Biochemist: How does a binder grip a site made largely of loops, where oily side chains sit among charges and polar backbone?

Structural biologist: That is the problem posed by this EthD domain-containing protein from Microbacteriaceae. Its site runs from a helix bearing R102 and F106, through a loop containing D114, D117 and L118, to V123 on a strand. Structures and outcomes here are all computed, judged from predicted interfaces with no laboratory measurement.

Biochemist: The target sequence is: MSAETPSDTHTKDAKMTDAVTPDLQAESALAIRESLITLVNSVDGRDDEFRTWYWGTHVQEVLALPGFIGARTLRLSEEPGGAAPFRYATIYEVEGSASDARNRMFSSGLSTSDAMDLSAMIVAPFTPSAV

The starting minibinder is: RRRRRRRVSRRELREILRELAAIVRGNGPAVRFFVEHYQSMGPGQFLRFVKRFLAQQLRRVRDRRLRRRMRRLLRKVERLLRRL

Here is the predicted structure of the unmutated complex.
Amino acid sequence: MSAETPSDTHTKDAKMTDAVTPDLQAESALAIRESLITLVNSVDGRDDEFRTWYWGTHVQEVLALPGFIGARTLRLSEEPGGAAPFRYATIYEVEGSASDARNRMFSSGLSTSDAMDLSAMIVAPFTPSAV
Amino acid sequence: RRRRRRRVSRRELREILRELAAIVRGNGPAVRFFVEHYQSMGPGQFLRFVKRFLAQQLRRVRDRRLRRRMRRLLRKVERLLRRL
Repeated sequence: MSAETPSDTHTKDAKMTDAVTPDLQAESALAIRESLITLVNSVDGRDDEFRTWYWGTHVQEVLALPGFIGARTLRLSEEPGGAAPFRYATIYEVEGSASDARNRMFSSGLSTSDAMDLSAMIVAPFTPSAV
Repeated sequence: RRRRRRRVSRRELREILRELAAIVRGNGPAVRFFVEHYQSMGPGQFLRFVKRFLAQQLRRVRDRRLRRRMRRLLRKVERLLRRL
């Protein structure tokens, strides 16, 4: 039994258009998609109210805005420490500029909650790193 | 119904922002949020956010001079909100 390359070649090989190479370059370009990252906290003693609104309403409102593709919601997995007063993070995948997505988020009149601590809030755009 | 003329000017909003930044020096994330976004909010939404922020701060801050400055700014914000 000969060990052939399995290549069943290849009806289309002649002009797969270097589809692998261009597709990999296209996929690499898509891998530079920016993210909008939020770091926020609830008002002390109002975590349940905050989580109900934040995950049940707010994130969904943001995902309905143009250019927001998806969200990964995260909760701090250990006791809050001195340098990181945030219990909640969201990583939004966005089309195009995350700075523009942030502007749309804040210009769209999304719902608010008194359970969100406004003194500890970061909303910042990030670009993928090659590392 | 559009409002061609705002009862609160952009100059007045920038003044609120400057006073806020001076009062909450050392709370960089909150100040940055307001600096970066006040133009994309309408005047009413911006002032309501500042009001909420000051109210939350007054429950936490103990320094009497700082609390007095926050209350003064809060009254100014409330006065502006009544004009809208």

The binder has 84 residues, so higher numbers belong to the target. Each trial is compared with the template, the best design so far. What does the first trial, F33V, do?

Structural biologist: F33, on the binder's second helix, rests against target F106 and M121. The substitution is predicted to destabilize the complex. No reliable pose emerges, perhaps because valine cannot span the surface that the ring covers.

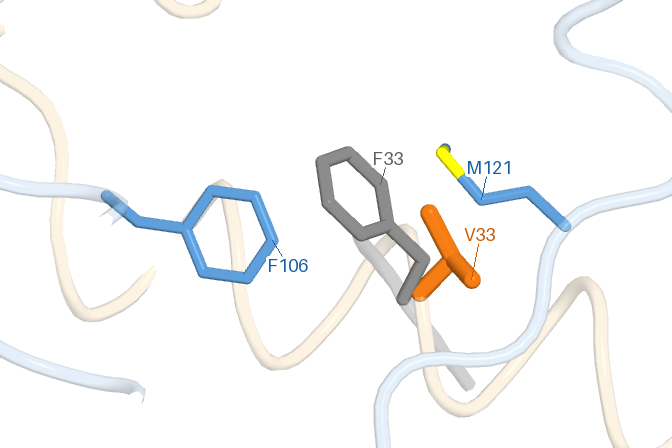
F33V laid onto the template's pose near F106 and M121, with the old side chain gray, the new one orange and target residues blue. Here and below, any dashes link polar atoms that lie close in one sampled model; the description keeps to bonds found in a majority of the models.

Biochemist: And R60Q, on the third helix?

Structural biologist: R60 forms a salt bridge with D117 and a hydrogen bond to S119. The modelled interface deteriorates, and the binder's placement becomes uncertain. Neutral glutamine probably cannot replace the charge pairing.

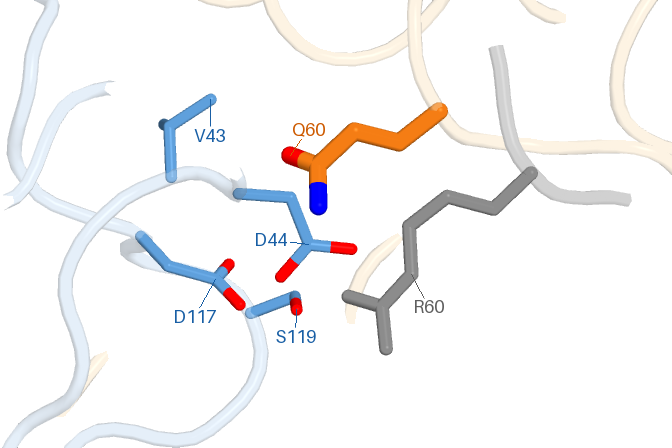
R60Q with target V43, D44, D117 and S119.

Biochemist: What about N27Q?

Structural biologist: N27 sits in a loop and only grazes S119. The prediction is essentially unchanged, so the template stays. Q27 finds no lasting partner, and although F49 picks up L118, this position seems to matter little.

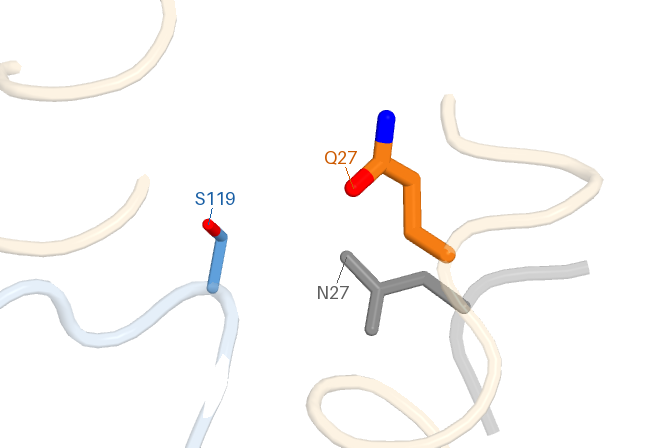
N27Q near target S119.

Biochemist: How does R60H fare?

Structural biologist: It replaces the same arginine that reaches D117 and S119, and is predicted to destabilize the complex. Again no pose is convincing. Histidine is shorter and mostly uncharged, so both replacements suggest that this template relies on a long, positive side chain.

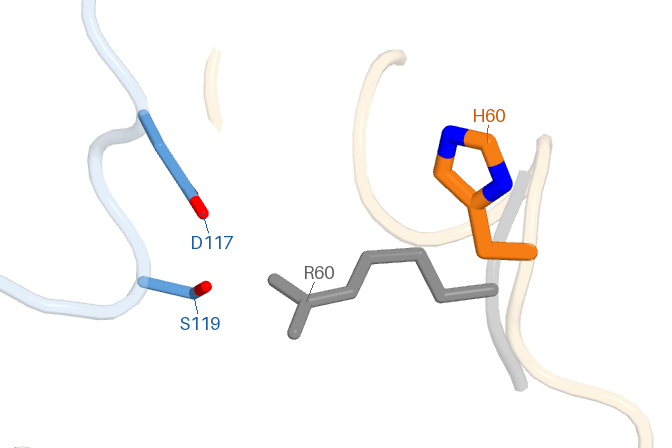
R60H laid onto the template's pose, with target D117 and S119.

Biochemist: Next is Q56A.

Structural biologist: Q56, on the third helix, hydrogen-bonds to the backbone of M116 and L118 and leans on L118. With alanine the modelled interface deteriorates, leaving no dependable pose. A methyl group cannot make those bonds, which likely anchor the target loop.

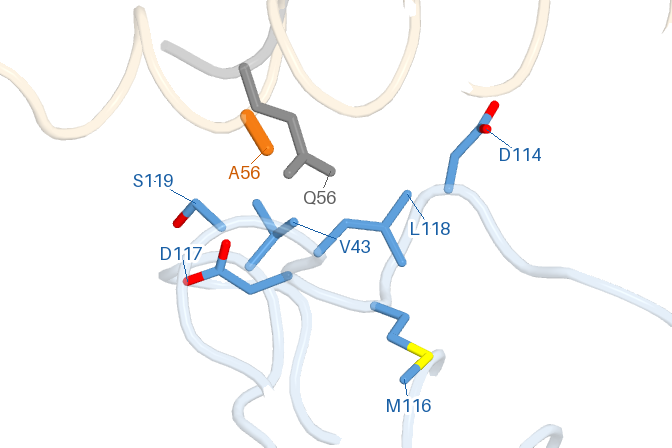
Q56A with target residues including M116, L118 and S119.

Biochemist: What happens with G42N?

Structural biologist: G42, in the loop between the second and third helices, has no consistent target contact. The substitution is predicted to stabilize the complex and joins the template. N42 lies against S107, apparently extending the interface with a small polar group suited to a serine neighbor.

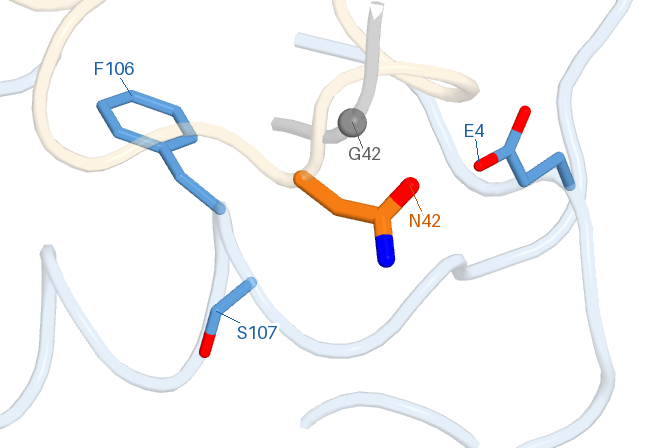
G42N with target E4, F106 and S107.

Biochemist: And M41L, next door?

Structural biologist: M41 lies against F106. The modelled interface deteriorates sharply, with no trustworthy pose. Branched leucine may fit this template less easily than flexible methionine, but the contacts don't explain so large an effect.

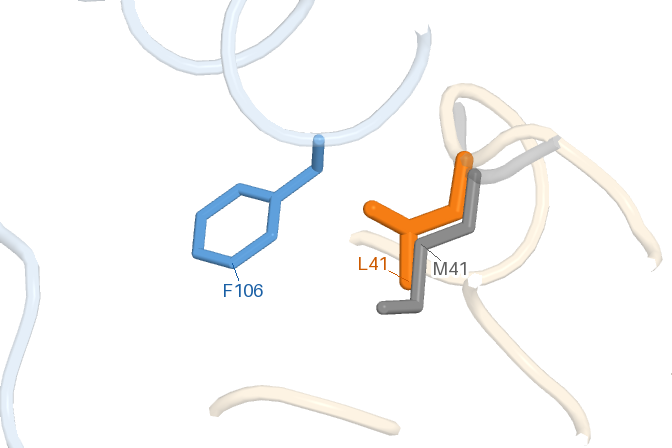
M41L beside target F106.

Biochemist: What does S40I do?

Structural biologist: S40, at the end of the second helix, brushes N103, F106 and S107. Isoleucine is predicted to destabilize the complex. The docking becomes uncertain, and such light contacts offer no clear reason.

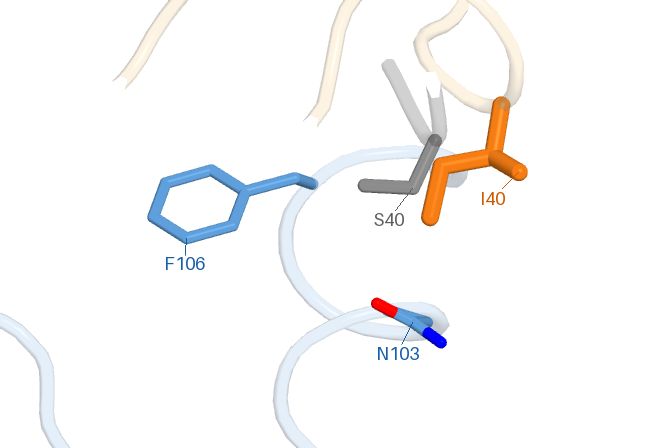
S40I with target N103 and F106.

Biochemist: Then F49D?

Structural biologist: F49, on the third helix, presses against L118. Here the modelled interface deteriorates severely. No pose is well supported, plausibly because aspartate removes nonpolar surface and puts a charge beside a leucine.

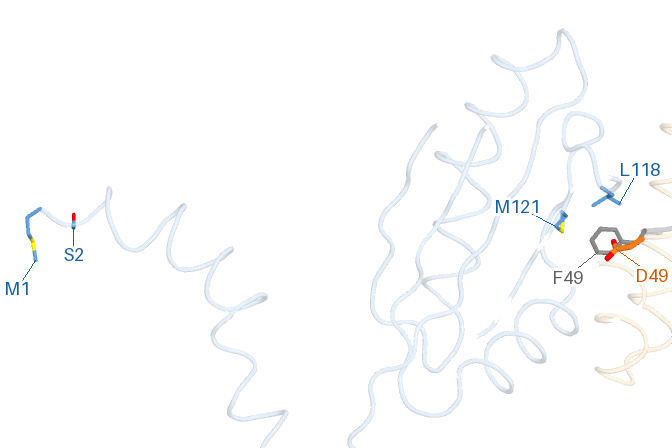
F49D with target residues including L118 and M121.

Biochemist: What about R52I, one turn along?

Structural biologist: R52 touches and hydrogen-bonds to T112, and forms a salt bridge with D114. The substitution is predicted to stabilize the complex greatly, and it is carried forward. I52 nestles against D114 and L118, while N42 gains G109 and F33 loses a contact with V123. Compact nonpolar packing on L118 may be worth more than a salt bridge, whose partners must shed water to pair.

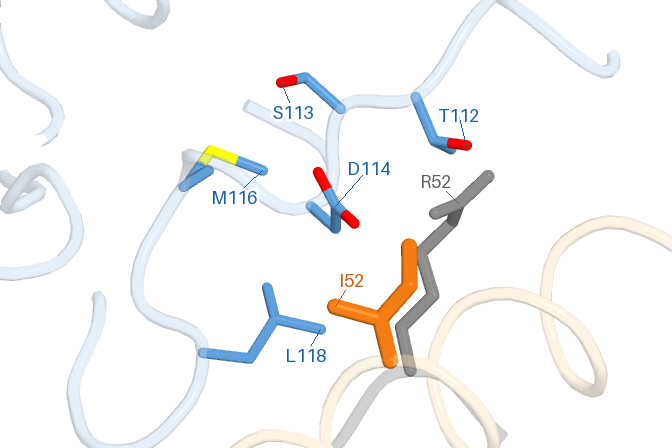
R52I with target residues including T112, D114 and L118.

Biochemist: And H37N?

Structural biologist: H37, on the second helix, lies against R102 and F106. The modelled interface holds about level, and the template keeps histidine. N37 retains only F106, suggesting that the R102 contact is dispensable.

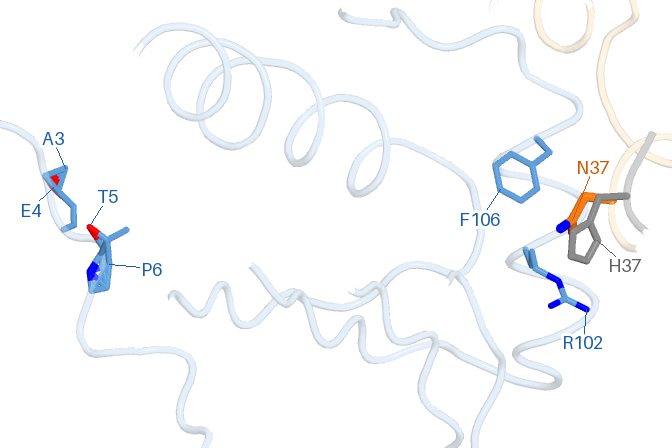
H37N with target residues including R102 and F106.

Biochemist: How does Q45N+F49M+D63S fare?

Structural biologist: Q45, on the third helix, touches G109 and hydrogen-bonds to the backbone of G109 and L110. F49 contacts T112 and L118 in this template, and loop residue D63 has no regular partner. The modelled interface improves, and all three enter the template. N45 still touches G109 and bonds to L110, M49 meets L118 and M121, and S63 stays free. N42 gains S108, and S40 trades a hydrogen bond to N103 for a backbone one with S107. Pliable methionine may suit the nonpolar patch, but no single substitution can take the credit.

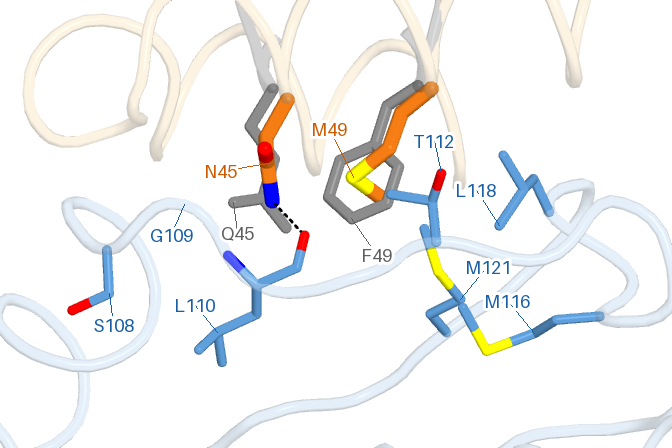
Q45N+F49M with target residues including G109, L110, L118 and M121.

Biochemist: What of S40I+M41L+L58I?

Structural biologist: S40 now has that backbone bond with S107, M41 rests on F106, and L58, on the third helix, makes no stable target contact. The prediction hardly moves, so the template stands. I40 touches N103 instead, L41 keeps F106, I58 remains unengaged, and A30 loses its backbone bond with S119. S40I and M41L each hurt an earlier template, so their cost seems to depend on context.

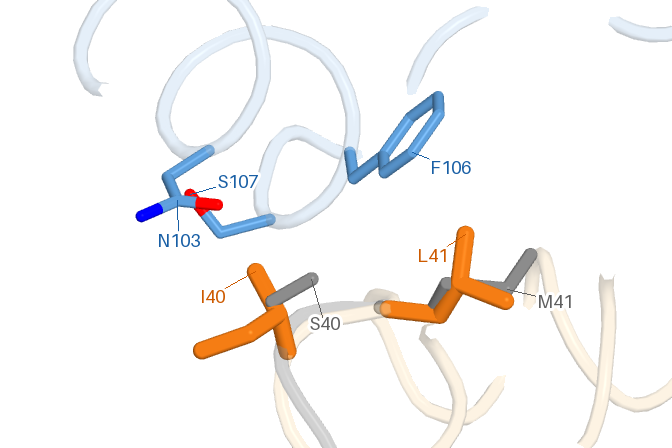
S40I+M41L with target N103, F106 and S107.

Biochemist: And R1S?

Structural biologist: R1, at the binder's N-terminus, has no persistent target contact. The modelled interface is much the same, and arginine stays. Serine makes no contact either, as expected away from the site.

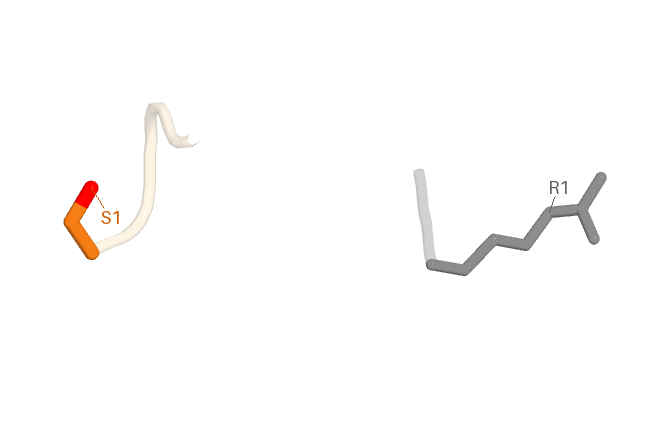
R1S with the old binder laid onto the new pose and no target residue close enough to draw.

Biochemist: What does F33L+R48H+F53I do?

Structural biologist: F33 currently covers F106, M121 and V123. On the third helix, R48 skims T112 and F53 lies against L118 and S119. The combination is predicted to destabilize the complex strongly. L33 loses M121, I53 loses S119, and H48 still only skims T112. H37 gains a hydrogen bond to R102, but A30 lets go of S119 and S40 loses its backbone bond with S107. Shrinking both rings may loosen the core, though the blame cannot be divided.

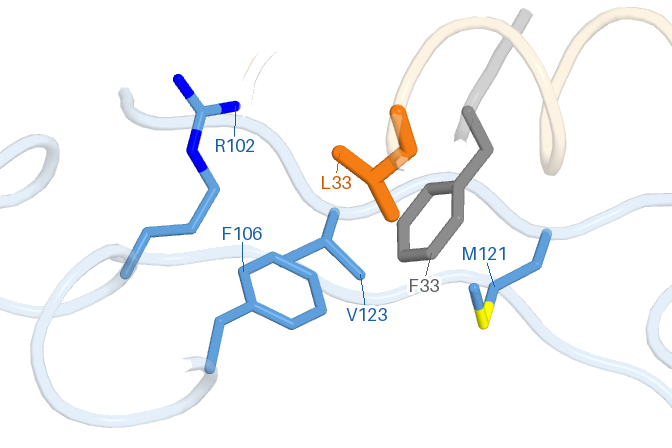
F33L with target R102, F106, M121 and V123.

Biochemist: How about Q56K?

Structural biologist: Q56 still hydrogen-bonds to the backbone of M116 and L118. With lysine the modelled interface deteriorates drastically, and no credible pose remains. An amide can both donate and accept hydrogen bonds, whereas lysine only donates and brings a charge. Together with Q56A, this points to a need for the amide.

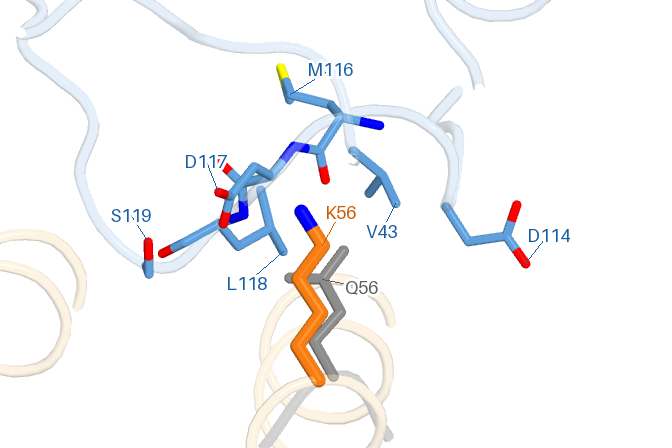
Q56K laid onto the template's pose, with target residues including M116 and L118.

Biochemist: And M41L alone, on this template?

Structural biologist: M41 still sits against F106. The predicted stability is about the same, and methionine is retained. L41 keeps F106, while N42 loses S108. Perhaps the improved interface absorbs a change that the earlier one could not.

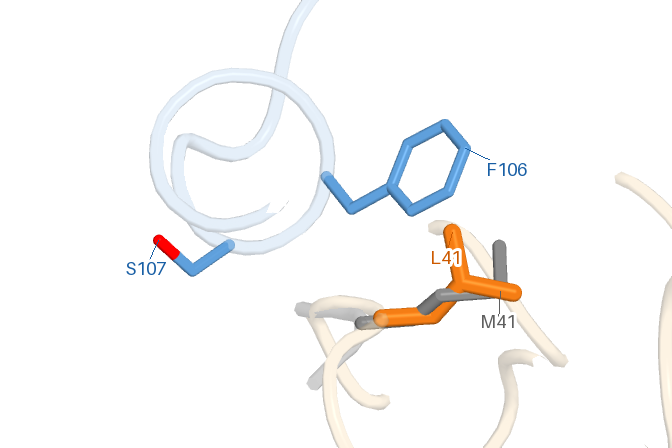
M41L with target F106 and S107.

Biochemist: What happens with A30R?

Structural biologist: A30, on the second helix, sits against S119, and their backbones share a hydrogen bond. Arginine is predicted to destabilize the complex severely. R30 only brushes L118 and S119, while P29 loses A120 and M49 loses M121. The bulky side chain probably holds the backbones apart.

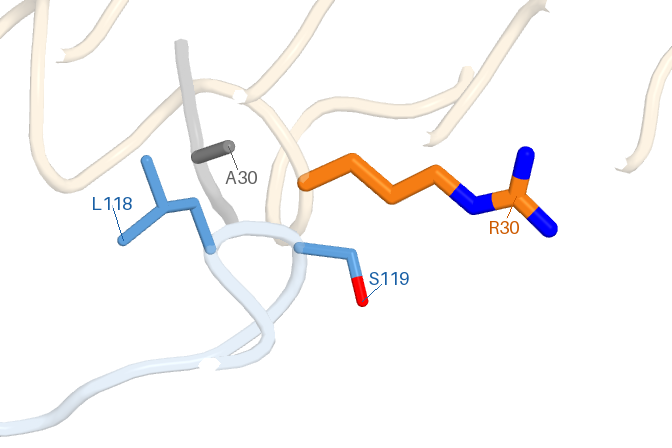
A30R with target L118 and S119.

Biochemist: Which design comes out best overall?

Structural biologist: The one carrying G42N+Q45N+F49M+R52I+D63S. Its modelled interface is confidently placed and far better than the starting one.

Its sequence is: RRRRRRRVSRRELREILRELAAIVRGNGPAVRFFVEHYQSMNPGNFLRMVKIFLAQQLRRVRSRRLRRRMRRLLRKVERLLRRL

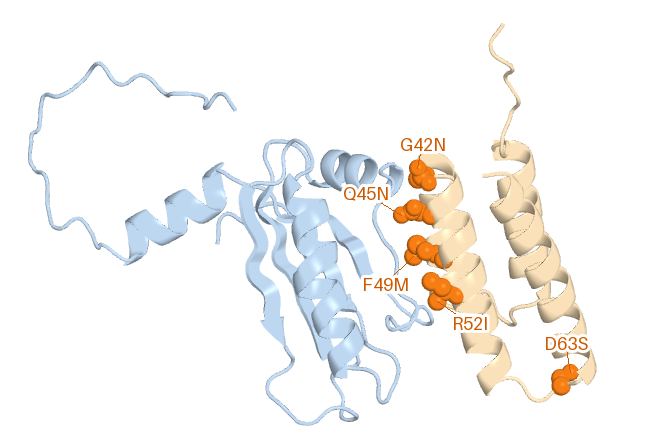
The final complex, with the target pale blue, the binder pale orange and side chains that differ from the start as orange spheres.

Biochemist: So what does this target want from a binder?

Structural biologist: The predictions favor nonpolar cover for its hydrophobic residues: F33 against F106, M121 and V123, and M49, I52 and F53 around L118. They also favor partners for its exposed backbone, with Q56 bonding to M116 and L118, N45 to L110, and the main chains of A30, S40 and N42 meeting S119, S107 and F106.

They argue against bulk at binder position 30, aspartate at 49, alanine or lysine at 56, and a smaller side chain at 33. Position 52 does better with isoleucine than with a salt-bridging arginine. R60 matters in the starting design, although it is not among the final contacts. Positions 1, 27 and 37 accept the substitutions tried, while tolerance at 40 and 41 appears to depend on the rest of the binder.